The target is a CENP-V/GFA domain-containing protein from Parathielavia.

Target sequence: MPTISSKKTYTGGCHCGNIRYRAVLDINSPNVTKCNCSICHKNGYVFSPRVSGSEFELLSPSSIADATVGAYEFGSKMLCHHFCKTCGVSCFFRMGVKARGWEESEHVTFGVNILTLDPDQGLDLRNIKLRYWNGRDEDWSGAKDEPGPNGIW

Starting minibinder sequence: QRRPDDELADLEEFLFYRLMAFDQKYGKSSREERVEAFREIIEEFEERRRRHAPELGEDEEERLDDLYEMLEEMYDEIVRQ

Structure prediction before any mutation:
Amino acid sequence: MPTISSKKTYTGGCHCGNIRYRAVLDINSPNVTKCNCSICHKNGYVFSPRVSGSEFELLSPSSIADATVGAYEFGSKMLCHHFCKTCGVSCFFRMGVKARGWEESEHVTFGVNILTLDPDQGLDLRNIKLRYWNGRDEDWSGAKDEPGPNGIW
Amino acid sequence: QRRPDDELADLEEFLFYRLMAFDQKYGKSSREERVEAFREIIEEFEERRRRHAPELGEDEEERLDDLYEMLEEMYDEIVRQ
């Protein structure tokens, strides 16, 4: 009967096992979202709510700056998208100061791709009701219960 | 009936996707255009925060303060470009 607290500690990672992480996430409420903007769509992101630096821990490798952890920045470079350089799986991204300055800031925030969470942690993805942002059209009125244009599931 | 952490989540989701869109839209813009566009994001965040304020508790306000400081750090980075 988990009706009071939705936050739990989850583990996840890429396919080959090179990237492993732990995050405190709230995924039993309407906090799971998708967006139809290009990077979110192409990376297959399904996000639980953002987590602070104190709610996220990279378990392996020992540093996010490790050469095996992909780091993709584009545009204004305010966000850094992390993926496994070995198997290509997009695990999480962070926003805040640039990657090399992150360790000096307590204000960094992570977005965790919940499709990269390990199975069998008391989470049944079939029961999650997704909400959808229409970032492609810059519709910031709020998330909706159905996908926006050119969004899927 | 919305709870304070639901209101916090709405604000965080807005900012999360708004910043992602900013990255995509203004990547080839001049520094001046990026500075102005980012300032507008900060103003919109603060406006939304004011609308949610009656429903937020102390813990939620503290987390929003941390997010605001993150935005200030990002803004300073853009200005230095």

None of these binders was made or assayed, so every structure and effect on binding is a prediction.

The first variant, E69R+E73A, scored about level with the starting design. Both positions lie in the binder's third helix. E69 had hydrogen-bonded to target H107, whereas arginine only rested against it, and shortening E73 to alanine removed most of its contact with target V97. Neither glutamate appeared essential, and the starting design remained the parent.

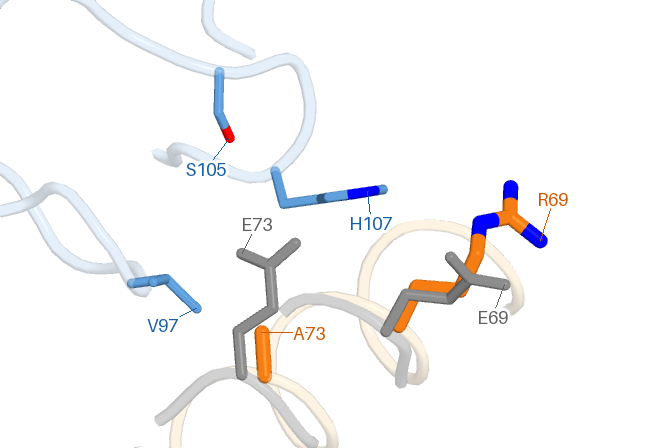
E73A and E69R near target V97, S105 and H107, with old side chains in gray, new ones in orange and target residues in blue. The close-ups each come from a single predicted structure, whose polar contacts are dashed; the text counts only contacts that most of the models share.

Y17R+F38L was predicted to leave binding essentially unchanged. In the binder's first helix, Y17 had hydrogen-bonded to target T33 and lain against C35, C40, F47, W133 and W140. Arginine kept the hydrogen bond and still reached C35 and the tryptophans, but left C40 and F47 and brought its charge near target R50. Its long, flat-tipped side chain may have partly stood in for the ring. Position 38, in the second helix, had no consistent target contact with either residue.

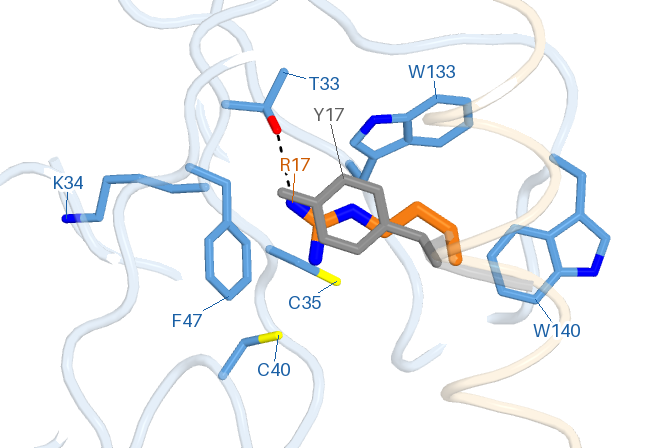
Y17R among target T33, C35, C40, F47, W133 and W140.

L19G+E73L likewise performed on a par with the parent. Binder L19 had only grazed target L79 and M95, so glycine sacrificed little contact, although it generally makes helices less stable. Leucine at 73 exchanged target V97 for R100 and W102. Either both mutations mattered little or their effects offset each other.

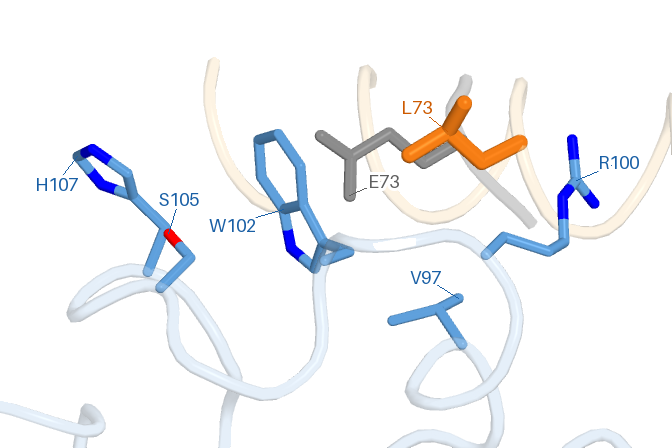
E73L beside target V97, R100, W102 and H107.

Y17W+D66N underperformed in silico and was dropped. Tryptophan retained most of the tyrosine's neighbors and added target K34, but lost the hydrogen bond and packing with T33. Binder M20 also came away from target C40. Position 66, in the third helix, only brushed target H107 before and after, so a poor fit of the larger ring was the likelier cause.

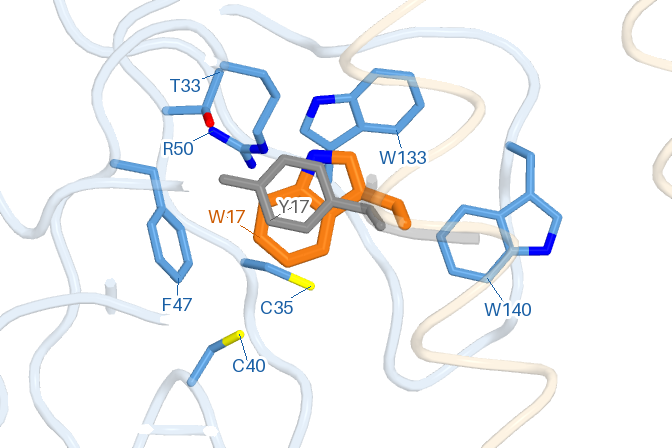
Y17W surrounded by target T33, C35, C40, F47, W133 and W140.

A9Q+Q81R was predicted to improve binding and became the new parent. A9, in the first helix, had scarcely reached the target; glutamine lay against target N31 and hydrogen-bonded to the backbone of R50. At the binder's C terminus, Q81 had just skimmed target S76, while arginine hydrogen-bonded to the backbone of G75. Longer polar side chains thus engaged both margins of the site, apparently outweighing a lost salt bridge between binder E12 and target R50. Either mutation, or both, could have supplied the gain.

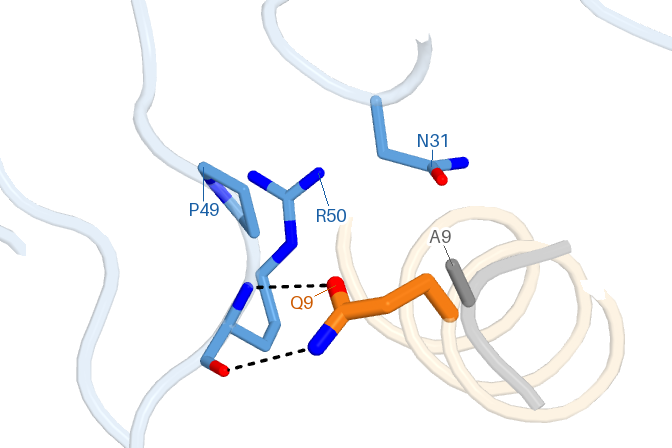
A9Q next to target N31, P49 and R50.

Against this new parent, Y17F+M74I made no appreciable difference to the score. Phenylalanine preserved the packing on target T33, C35, F47 and W133, but had no hydroxyl for the hydrogen bond to T33. That bond therefore seemed dispensable, which pointed to bulk as tryptophan's earlier problem. In the third helix, isoleucine at 74 touched target S76 instead of M78 and L79. Neither mutation was kept.

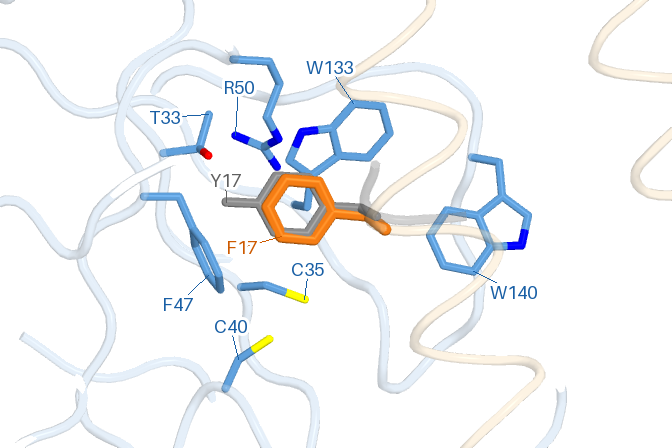
Y17F with target T33, C35, F47, W133 and W140.

M20A+K25R was inferior by the score. M20 had extended from the first helix into a largely hydrophobic pocket formed by target I39, C40, F47, H81 and F93. Alanine was too short to fill it and made only glancing contact with target F74 and L79. Since arginine at 25 maintained the lysine's salt bridge to target E138, the emptied pocket was the more plausible explanation.

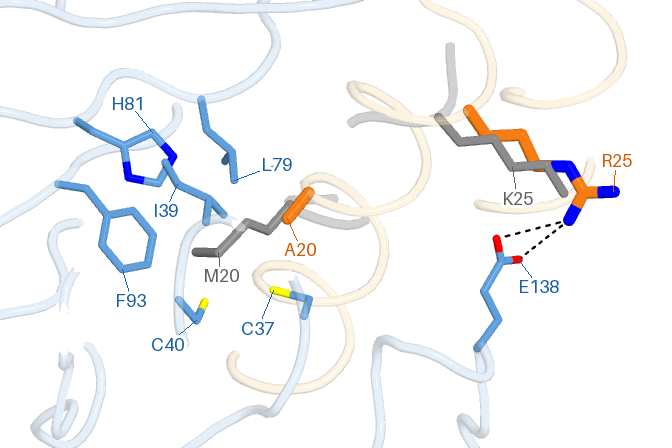
M20A and K25R with target I39, C40, H81, F93 and E138.

R18M+M70Q outperformed the parent in silico, and both mutations were carried forward. Methionine at 18 lay on target W140 as arginine had, but without the charge. In the third helix, M70 had packed against target M95, G96 and H107. Glutamine kept M95, reached V97, W102 and V108, and hydrogen-bonded to the backbone of H107 and to both the backbone and side chain of T109. An amide can donate and accept hydrogen bonds, which suits exposed backbone. This network was an attractive explanation, though M70Q was not tried alone.

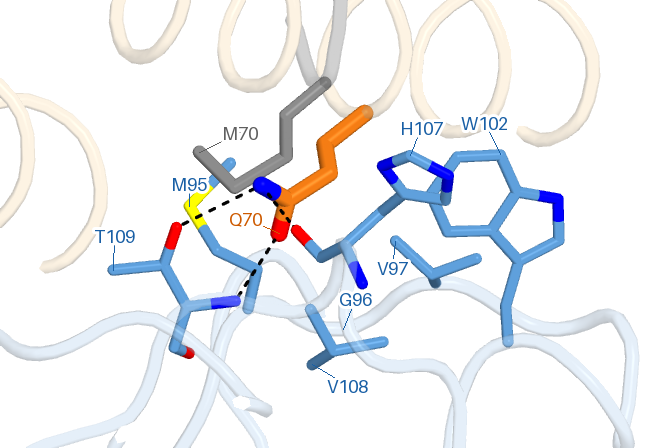
M70Q amid target M95, V97, W102, H107, V108 and T109.

A21V+D66F was predicted to impair binding relative to the updated parent. A21, in the first helix, had sat against target W140. Valine also touched G135 and E138, while binder Y17 lost contact with target W140 and binder M20 with target F47, suggesting that the branched side chain disturbed its neighbors' fit. Phenylalanine at 66 also replaced a hydrogen bond to target H107, which D66 made in this parent, with packing alone.

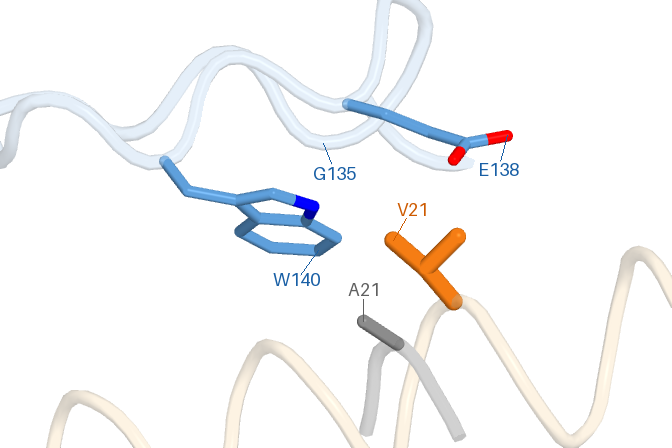
A21V facing target G135, E138 and W140.

Q24D+E77R was far inferior by the score, and the binder shifted on the target. Q24, in the first helix, had rested on target C37 and F74. The shorter, charged aspartate left F74 and hydrogen-bonded to the backbone of S38 and I39. In the third helix, E77 had hardly touched target K98, whereas arginine bonded to the backbone of target S76. The new bonds may have come at the expense of the overall fit, since binder E13 lost its hydrogen bonds to target N31 and W133.

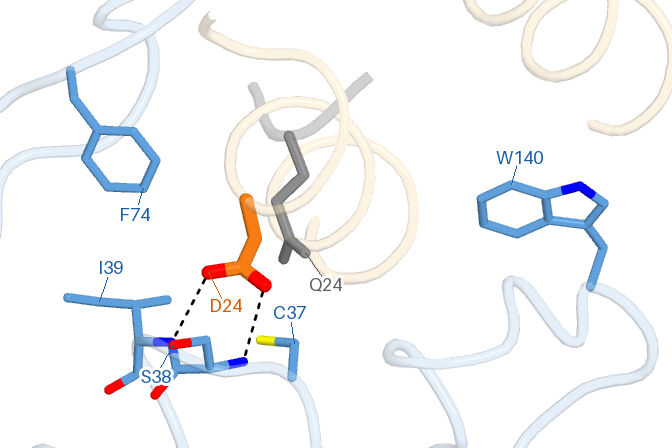
Q24D near target C37, S38, I39 and F74.

Y17W+R81W also underperformed in silico. Tryptophan at 17 again kept the packing on target C35, F47, W133 and W140 without the hydrogen bond to T33. R81, which in this parent bonded to the backbone of target S76, gave way to a ring that only grazed G75. A second setback with Y17W strengthened the case against that mutation, although the lost terminal bond could have contributed.

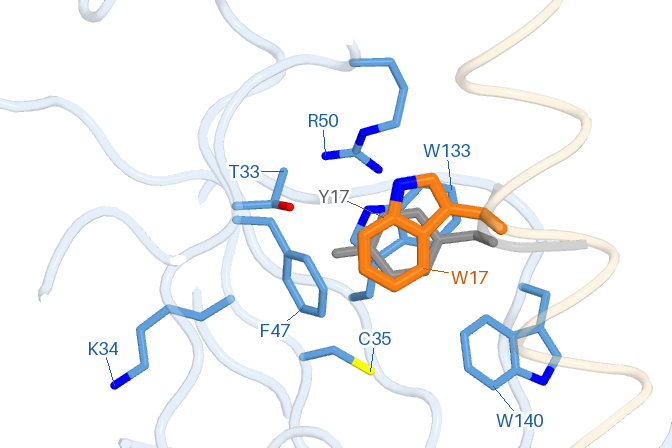
Y17W set against target T33, C35, F47, W133 and W140.

E13Y+D23E, both in the first helix, was predicted to impair binding severely. Tyrosine at 13 traded the glutamate's hydrogen bonds to target N31 and W133 for bonds to the backbone of N31 and F47, and packed broadly, including on V32, T33 and P49. D23 had hydrogen-bonded along the backbone of target S76, K77, M78 and L79; glutamate held only M78 and L79. A short carboxylate can nestle among a loop's backbone NH groups, and the extra methylene may have spoiled that geometry. Crowding by the tyrosine was also possible.

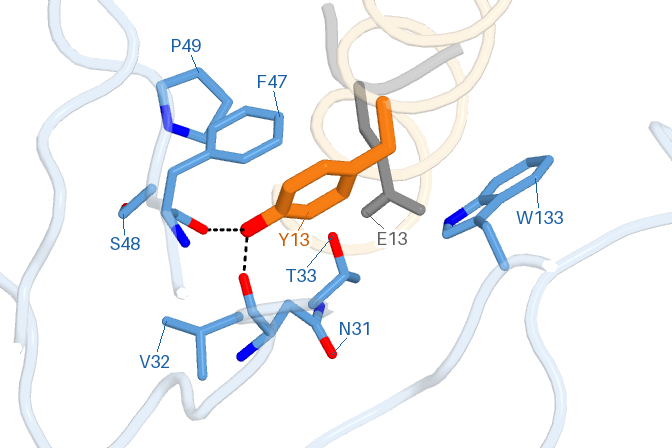
E13Y among target N31, V32, T33, F47, P49 and W133.

R3N+R81S scored below the parent. Near the binder's N terminus, R3 had only skimmed target T3 and I4, and asparagine made no lasting contact. Serine at 81 lost the bond to the backbone of target S76, and binder D23 lost its bond to the backbone of target K77. Together with the R81W variant, this suggested that the terminal arginine helped hold this loop, despite lying near the like charge of K77.

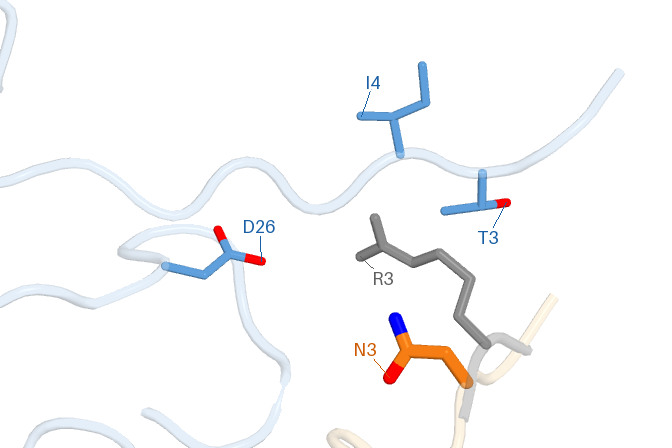
R3N in the vicinity of target T3, I4 and D26.

With F22L+E77K, predicted binding stayed about the same, and the parent was retained. Leucine at 22, in the first helix, covered target S76 and M78 as phenylalanine had, and its backbone hydrogen-bonded to S76. The binder's new lysine reached the backbone of target K77 and G96. A positive charge at binder position 77 could thus be tolerated, which made Q24D the stronger suspect in Q24D+E77R, although lysine and arginine need not behave alike.

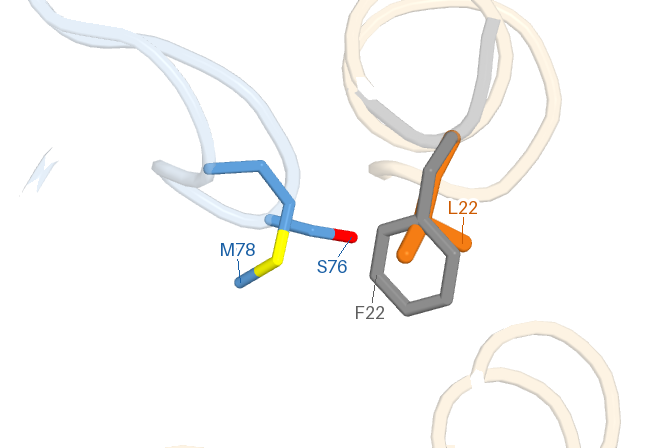
F22L beside target S76 and M78.

A21V+R63V underperformed by a wide margin in silico, with the binder settling into a different position. Valine at 21 touched target G135 and E138 but no longer W140. In the third helix, R63 had packed on target S52 and formed a salt bridge with E55; valine lost both and contacted H107 instead. Renewed crowding at 21 and the missing charge pair may each have played a part.

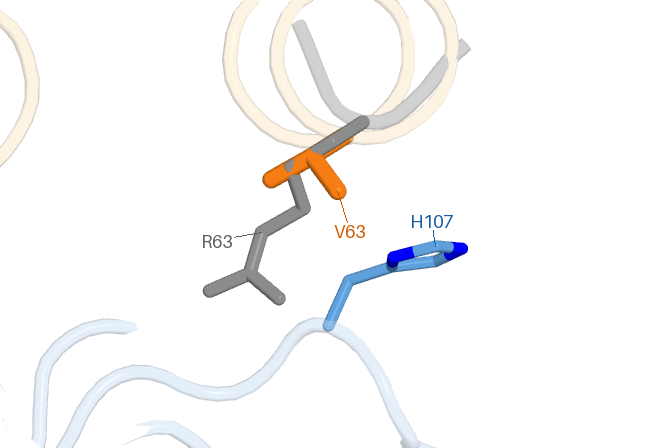
R63V near target H107, with the old binder superimposed on the new pose.

F16V+L71H was predicted to weaken binding sharply. F16, in the first helix, had spanned target R50, L79, F93, M95 and T109, while the smaller valine reached only R50 and F93. In the third helix, L71 had packed on target M95, and the more polar histidine made no stable target contact. Both mutations withdrew hydrophobic surface from around M95, which probably accounted for the decline.

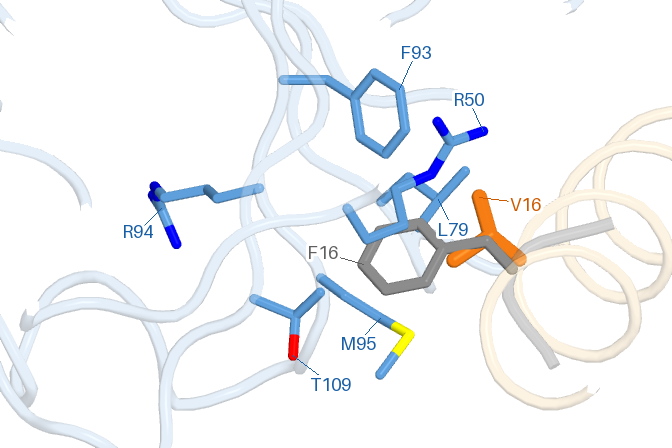
F16V with target R50, L79, F93, M95 and T109.

The best design carried A9Q+R18M+M70Q+Q81R. It was far superior to the starting design by the score, and its interface was predicted with confidence.

Final sequence: QRRPDDELQDLEEFLFYMLMAFDQKYGKSSREERVEAFREIIEEFEERRRRHAPELGEDEEERLDDLYEQLEEMYDEIVRR

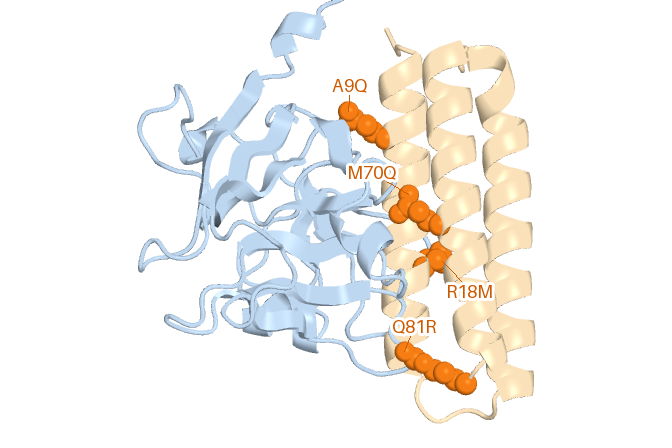
The final complex, with the target in pale blue, the binder in pale orange and side chains that differ from the start as orange spheres.

Because mutations came in pairs, the preferences at individual positions remain inferences. The predictions favored a first helix that filled the target's hydrophobic surface, with a large residue such as F16 over target L79, F93 and M95, and M20 against target I39, C40 and F47. Binder L71 added cover on target M95. Position 17 accepted tyrosine, phenylalanine or arginine, while position 21 appeared to need a small residue against target W140, on which binder M18 also lay.

Around this core, the predictions favored polar side chains of the right length. Binder D23 and R81 held the backbone of the target loop around S76, and binder Q70 that of target H107 and T109. Binder Q9 and E13 met target N31, binder Q24 reached target F74, and binder R63 paired with target E55. Positions 22, 69, 73 and 74 seemed more forgiving.

The changes to avoid, on these predictions, were shrinking F16 or M20, introducing tryptophan at 17 or valine at 21, and replacing R81. E13Y, D23E, Q24D, R63V and L71H also warranted caution, as each appeared in a variant that scored far below its parent. Additional contacts alone did not reliably help; the favored variants added hydrogen bonds at the margins while largely preserving the core.